Mutations in a minibinder against a Caulobacteraceae DUF218 domain protein

The binder covered an exposed strand on the target, a DUF218 domain-containing protein from Caulobacteraceae, along with the helices flanking it. The surface mixed nonpolar patches with several acidic side chains. Every structure and binding outcome described here came from computation rather than experiment.

Target sequence: MPNRLIVILGAAVRPDGRASPALIRRIDGGFRLAMAHPESLVFCSGGVGRYGPSEASIMAERLLAMGLAPERLVLDEASLDTLQTVVAAARFIRAEGLPGAIVCTDSYHTPRTRLCFAALGFSSLDGSVKAGPRHMGWPAWLRMRLREAPAIPYDGVLALTKRAGL

Starting 90-residue binder: MYVSFERRGDKLIYTIELRSKALPGITLRMILTVDSAREAVEEFEKMLAMLRRHIENARGAPEYRRELIEIYRAAYELYREARERARGES

The two are predicted to dock like this:
């Protein structure tokens, strides 16, 4: 348990290439987890969405500026969705012989992410950052919860189909 | 694998980057920015110790382990260069 992989899931990058508020929350939460778990590697996951640079590279840059030791960083610049992130993290967890993950994403997204890990046979802990109605407003928060509902069973089934390829 | 050393103003910048073939999509990118060669030596000692641990942990993933050894060798070469520079700062 002591050296679980801290997995930071990506969020939007602004048109000028800067991190969105959601991405900043996830990075800062990941840093707090990294300080609380000094033996853990930090897995920065997210490719290039609508605007570059990659979400993973923005995470790494900010974490280094905040003082994270560079040898603790692992970048996944290829993943474009939750399942891809979880598969990449799972492969890394297995290669390093780690006990599992600590999931760092917004709290509304954490159930789907943890279901994906469970479907692949990997242990995960909740390391979410707060993203409730007070942080993002009621319409946006409700929209995210409604989007998550159908995605959970879809990603769960898809994750099971990817388990053998690990 | 990309390895570099650069002086930028009063900063020393060391970079090691490996895009893993064993774990497609994964990049190990170590950028060390320090104020002096003495600081670089201290940081590389920590980095080498951590890399040794990861190499031991990766016994079940031989292709990934080989990549970690490549990174370790590169880090060790930069460490030796930093030690030589630190002697010149005395």
């Amino acid at each position: 348990m002591p050296n679980r992989l801290i997995v930071i899931l990506g969020a939007a990058v602004r048109p000028d290439g800067r991190a969105s508020p959601a991405l900043i929350r996830r990075i800062d939460g990941g840093f707090r987890l990294a300080m609380a778990h000094p033996e853990s590697l930090v897995f920065c996951s997210g490719g290039v969405g609508r605007y570059g640079p990659s979400e993973a590279s923005i995470m790494a840059e900010r974490l280094l500026a905040m003082g994270l030791a560079p040898e603790r960083l692992v970048l996944d610049e290829a993943s474009l969705d939750t399942l891809q992130t979880v598969v990449a993290a799972a492969r890394f967890i297995r290669a390093e012989g780690l006990p599992g993950a600590i999931v760092c994403t917004d709290s509304y997204h954490t159930p789907r992410t943890r279901l994906c890990f469970a479907a692949l046979g990997f242990s995960s802990l909740d390391g979410s950052v707060k993203a409730g109605p007070r942080h993002m407003g009621w319409p946006a928060w409700l929209r995210m919860r409604l989007r998550e509902a159908p995605a959970i069973p879809y990603d769960g089934v898809l994750a099971l189909t990817k388990r053998a390829g690990l | 694998m990309y390895v570099s050393f650069e002086r930028r103003g009063d900063k020393l910048i060391y970079t090691i980057e490996l895009r893993s073939k064993a774990l497609p999509g994964i990049t190990l990118r170590m950028i060390l920015t320090v104020d002096s060669a003495r600081e670089a030596v201290e940081e590389f000692e920590k980095m080498l110790a951590m890399l040794r641990r990861h190499i031991e942990n990766a016994r079940g993933a031989p292709e990934y382990r080989r990549e970690l050894i490549e990174i370790y060798r590169a880090a060790y070469e930069l460490y030796r260069e930093a030690r030589e520079r630190a002697r010149g700062e005395s």

The binder's third strand lay along the target's, with a backbone hydrogen bond from binder Thr27 to target Leu75. Its first two helices and nearby loops supplied the other contacts. Each round mutated the template, meaning the best design up to that point.

Round 1 made Met50→Leu in the binder's first helix, where the methionine lay against target Glu71 and Arg72. Modeling suggested that the binder lost affinity, and the starting design remained the template. Leucine kept only the Glu71 contact, probably because its shorter side chain could not reach as far.

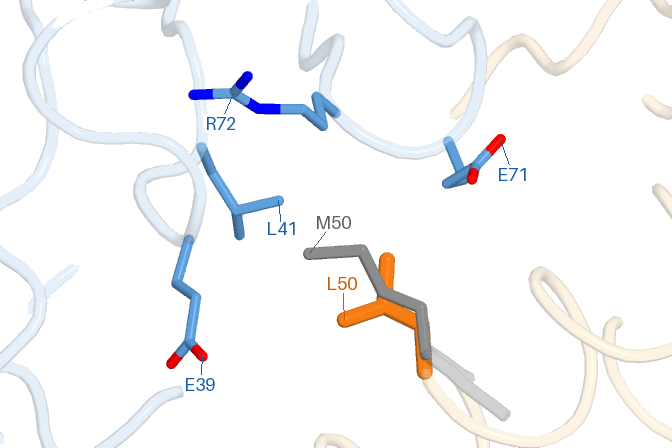
Met50→Leu near target Leu41, Glu71 and Arg72, with the old side chain gray, the new one orange and target residues blue. The close-ups each come from a single predicted structure, whose polar contacts are dashed; the text goes by what most predictions agree on, which may be fewer bonds.

Round 2 made Tyr64→Met in the second helix. The tyrosine rested on target Phe92, Ala95 and Glu96 and hydrogen-bonded to Glu96. The mutation severely compromised predicted affinity and was dropped. No reliable binding pose emerged, perhaps because methionine offered neither a flat ring nor a hydroxyl for the carboxylate.

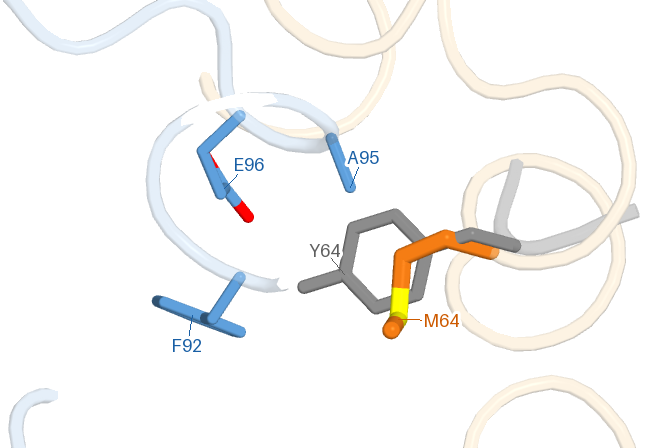
Tyr64→Met overlaid on the template's pose, with target Phe92, Ala95 and Glu96.

Round 3 tried Ala58→Leu in the first helix, where the alanine just grazed target Ala95. This greatly hindered modeled binding and was discarded. The binder could not be placed with confidence, suggesting too little room here for leucine.

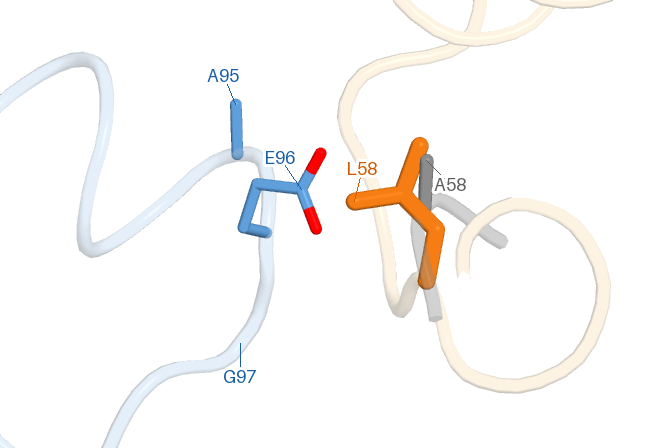
Ala58→Leu overlaid on the template's pose, with target Ala95, Glu96 and Gly97.

Round 4 introduced Ile31→Asp in the third strand, at a residue that lightly brushed target Leu64 and Pro70. The predicted association deteriorated sharply, leaving the template unchanged. The pose became uncertain. Aspartate favors strands poorly and would have put a charge beside two nonpolar residues, either of which could have been responsible.

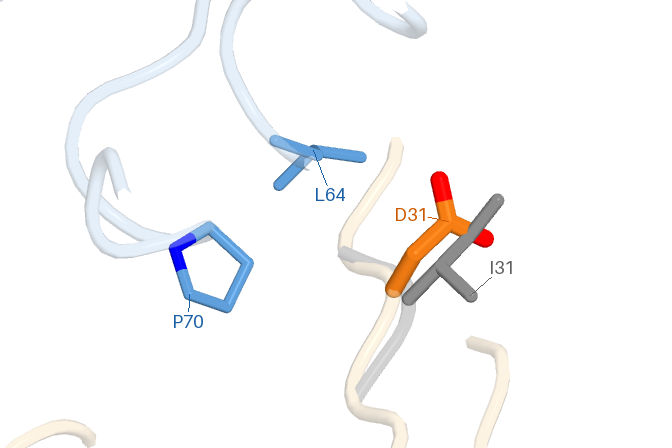
Ile31→Asp overlaid on the template's pose, with target Leu64 and Pro70.

Round 5 made Leu23→Tyr in the loop before that strand, where the leucine sat against target Arg91, Phe92 and Ala95. The computed hold on the target was much looser, so leucine stayed. No dependable pose was found; the longer, rigid tyrosine may not have fitted against the target helix.

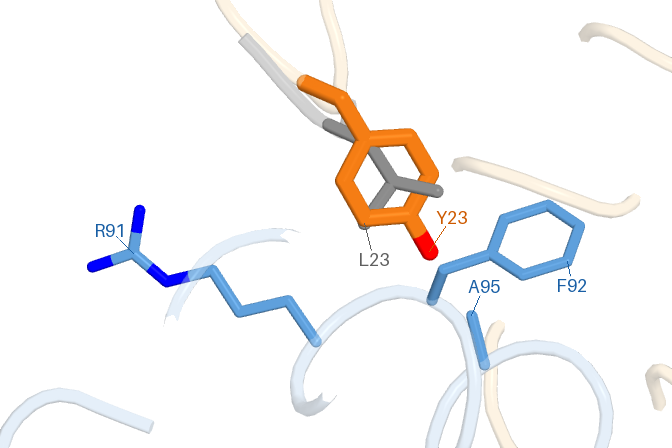
Leu23→Tyr overlaid on the template's pose, with target Arg91, Phe92 and Ala95.

Round 6 tested Gly25→Tyr in the same loop. The glycine made only glancing contact with target Leu75, Asp76, Glu77 and Ala78. Modeling suggested a large loss of affinity, and the mutation was set aside. The complex had no well-defined arrangement. A ring may have crowded the target, or the loop may have needed backbone angles that suit glycine.

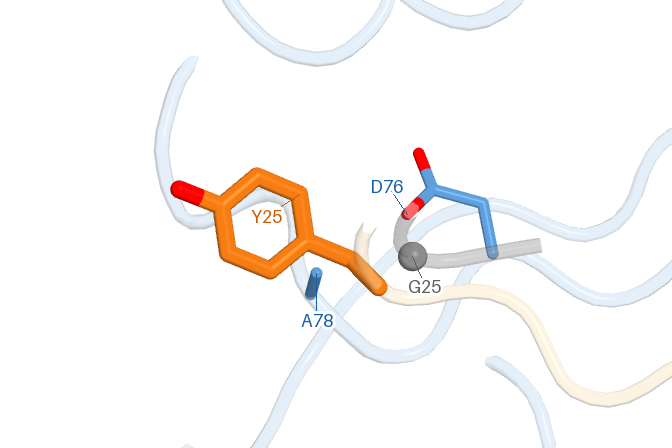
Gly25→Tyr overlaid on the template's pose, with target Asp76 and Ala78.

Round 7 made Arg29→Asn in the third strand, where the arginine formed a salt bridge with target Glu77. Predicted affinity was badly compromised, and arginine was retained. The variant had no trustworthy pose. Short, neutral asparagine could not replace the charge pair, which likely helped hold the two strands in register.

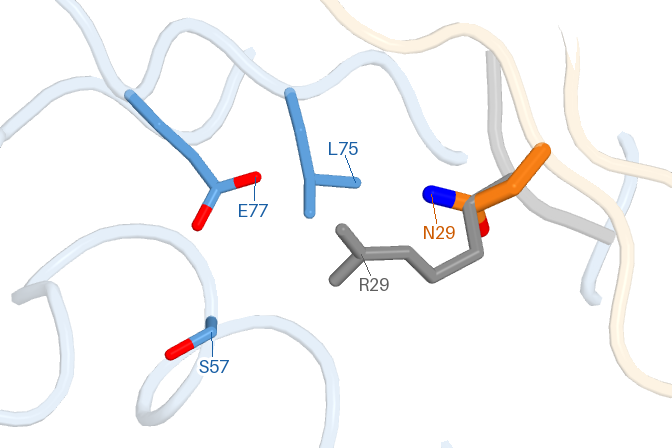
Arg29→Asn overlaid on the template's pose, with target Ser57, Leu75 and Glu77.

Round 8 introduced Arg52→Glu at a first-helix position with no sustained target contact. The mutation helped predicted binding, and this variant became the template. The glutamate also stayed clear of the target, although binder Met30 gained a contact with target Pro70. The effect was presumably indirect, perhaps through overall charge or a small shift of the binder.

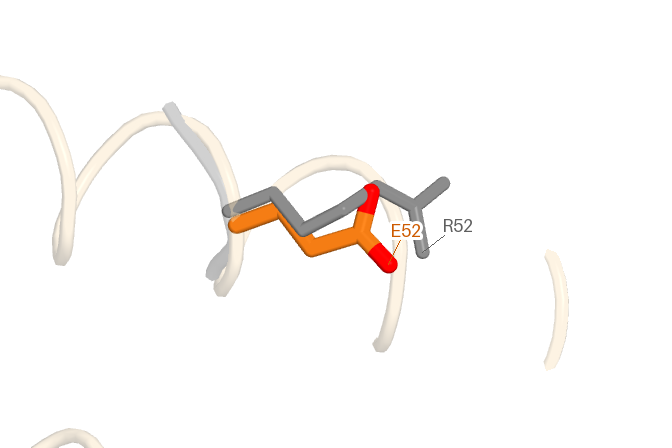
Arg52→Glu, with no target residue near enough to draw.

Round 9 made Met50→Phe, replacing the methionine that touched target Glu71 and Arg72. The modeled association improved, and the new template carried both Phe50 and Glu52. The ring kept both contacts and added target Leu41. Taken with the leucine result, this suggested that the position needed enough reach to span Leu41 and the nonpolar stems of the two charged residues, or at least to meet Arg72.

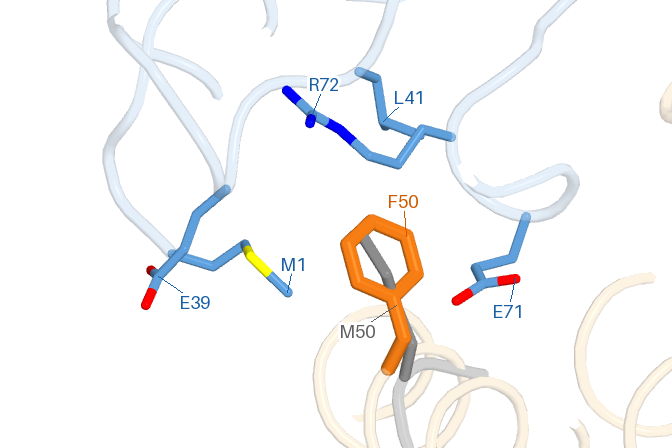
Met50→Phe with target Met1, Glu39, Leu41, Glu71 and Arg72.

Round 10 tried Leu28→Val in the third strand, where the leucine leaned on target Val74. The predicted hold was neither appreciably tighter nor looser, and the template kept leucine. Valine made no lasting target contact, so the Val74 interaction apparently contributed little, or valine's preference for strands offset its loss.

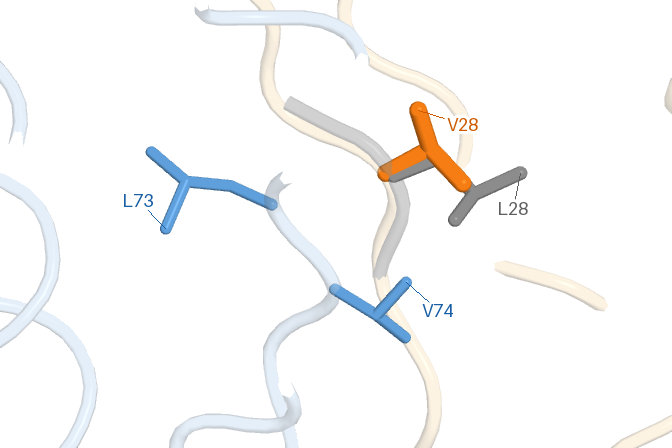
Leu28→Val with target Leu73 and Val74.

Round 11 made Ala37→Gly in the first helix, where the alanine had no regular contact with the target. Modeling suggested that the binder retained its affinity, and the mutation was not adopted. Glycine was likewise outside the interface, which probably explained the tolerance.

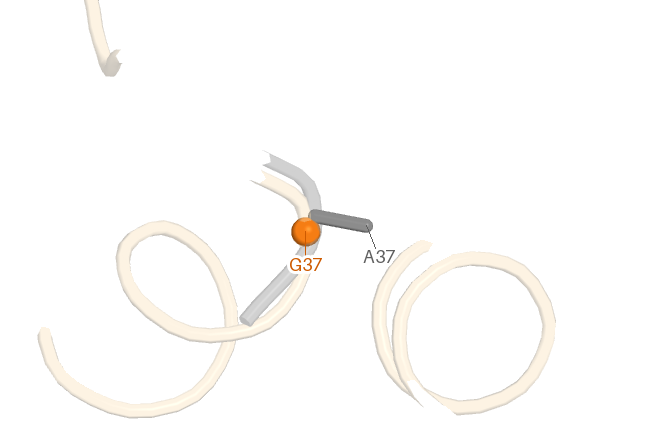
Ala37→Gly, with no target residue in drawing range.

Round 12 introduced Ile26→Tyr in the third strand. The isoleucine nestled against target Phe43 and Asp76. Computed affinity was heavily compromised, so the template stood. No convincing pose remained, suggesting that tyrosine was too bulky for the space beside the target's strands.

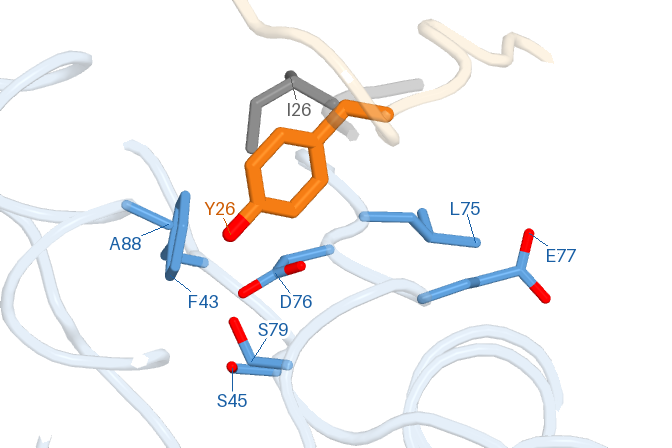
Ile26→Tyr overlaid on the template's pose, with target Phe43, Leu75, Asp76 and Ala88.

Round 13 made Ile26→Leu at the same site over target Phe43 and Asp76. This strongly hindered predicted binding and was rejected. Yet leucine kept both contacts and added target Phe92, so the contacts did not explain the loss. Leucine and tyrosine both lack isoleucine's branch next to the backbone, and that shape may have mattered for fit or for keeping the strand extended.

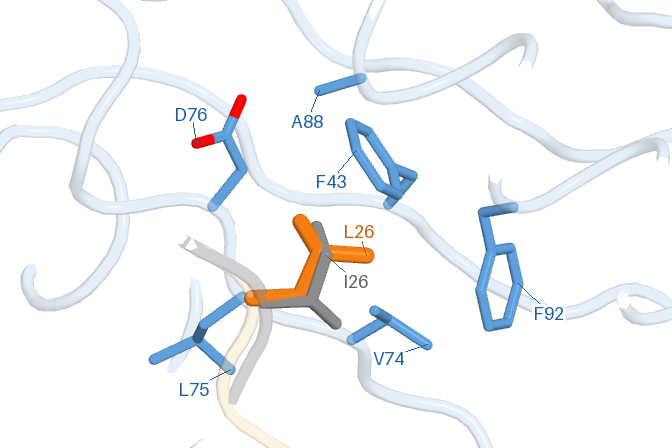
Ile26→Leu with target Phe43, Asp76, Ala88 and Phe92.

Round 14 revisited Leu23→Tyr, now with Phe50 and Glu52 present, at the leucine adjoining target Arg91, Phe92 and Ala95. The modeled association deteriorated steeply, and leucine again stayed. The pose was once more unresolved, consistent with a local misfit that changes elsewhere did not relieve.

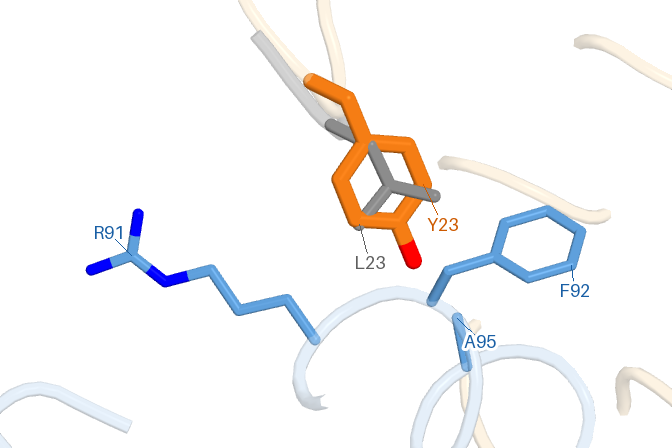
Leu23→Tyr overlaid on the updated template's pose, with target Arg91, Phe92 and Ala95.

Round 15 tested Arg53→Tyr in the first helix, where the arginine made no persistent target contact. The predicted hold became far looser, and the mutation was abandoned. Tyrosine did not steadily engage the target either, so the contacts left this result unexplained.

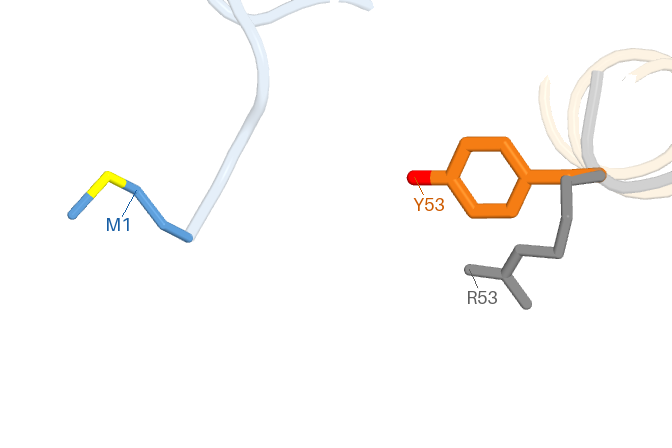
Arg53→Tyr with target Met1.

Round 16 made Ala61→Phe in the loop between the helices, where the alanine met target Ala95. Modeling suggested that affinity was about unchanged, and the template kept alanine. Phenylalanine also touched only Ala95, so the extra bulk seemed to find room but no new partner.

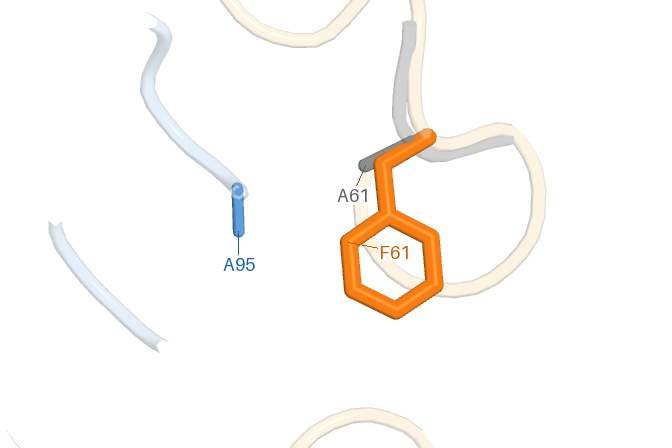
Ala61→Phe with target Ala95.

Round 17 introduced Tyr64→Leu, replacing the ring that covered target Phe92, Ala95 and Glu96 and hydrogen-bonded to the glutamate. Predicted affinity was compromised, and tyrosine remained. Leucine touched only Glu96, without a hydrogen bond. As with methionine, a nonpolar chain was apparently no substitute, though neither variant separated the ring's contribution from the hydroxyl's.

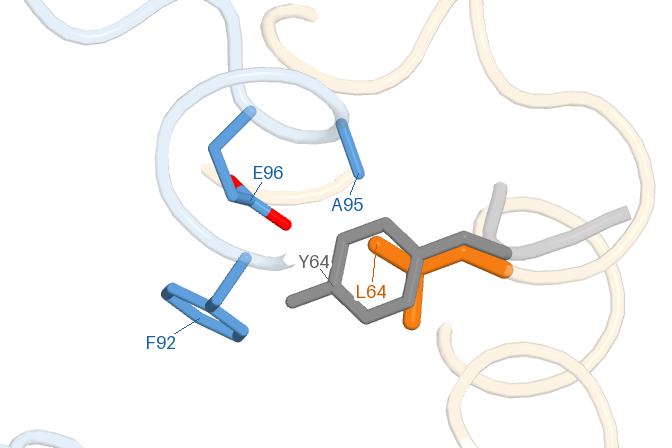
Tyr64→Leu with target Phe92, Ala95 and Glu96.

Round 18 made Arg80→Glu at a second-helix position lacking any stable target contact. The mutation was essentially neutral for computed binding and was not carried forward. Glutamate formed no contact either. Since the same charge reversal had been favorable at position 52, added negative charge alone seemed an insufficient explanation for that gain.

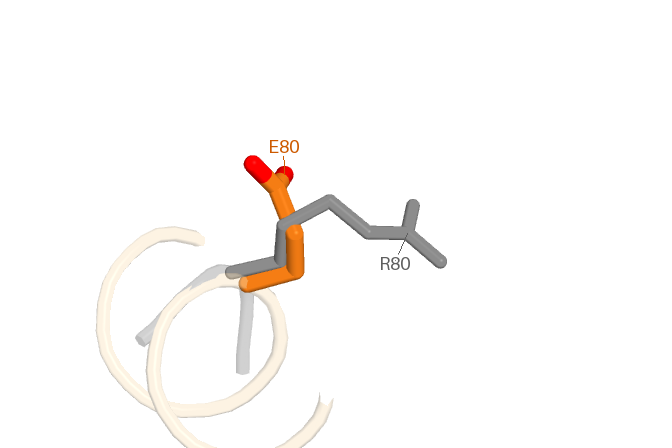
Arg80→Glu, with no target residue close enough to show.

The best design overall was the round 9 template, Met50→Phe/Arg52→Glu. Its predicted binding was far better than that of the starting design, and its interface was modeled with confidence.

Final sequence: MYVSFERRGDKLIYTIELRSKALPGITLRMILTVDSAREAVEEFEKMLAFLERHIENARGAPEYRRELIEIYRAAYELYREARERARGES

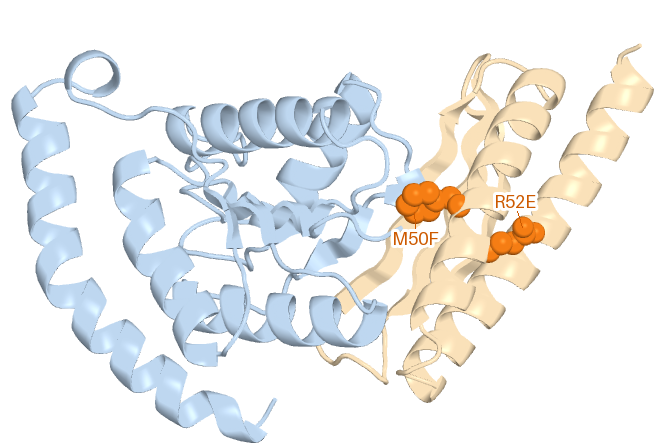
The final complex, with the target pale blue, the binder pale orange and the side chains at binder positions 50 and 52 as orange spheres.

The predictions favored a binder strand paired with the target's at Leu75, carrying isoleucine at binder position 26 against target Phe43 and Asp76, and a long, positive arginine at 29 for target Glu77. Against the target helix bearing Phe92 and Ala95, they favored the binder's compact, nonpolar Leu23 and its Tyr64, whose hydroxyl could reach target Glu96. Binder His54 also hydrogen-bonded to Glu96 but was never varied. At binder position 50, phenylalanine did best, spanning target Leu41, Glu71 and Arg72. Away from direct contact, glutamate was preferred at 52 and arginine over tyrosine at 53, for unclear reasons.

The models argued against bulk at binder Gly25 and Ala58, aspartate at Ile31, tyrosine at Leu23, and either leucine or tyrosine at Ile26. Binder positions 28, 37, 61 and 80 each tolerated the one substitution tried. On the whole, the predictions favored side chains closely matched in shape to this surface, with polar partners preserved for target Glu77 and Glu96.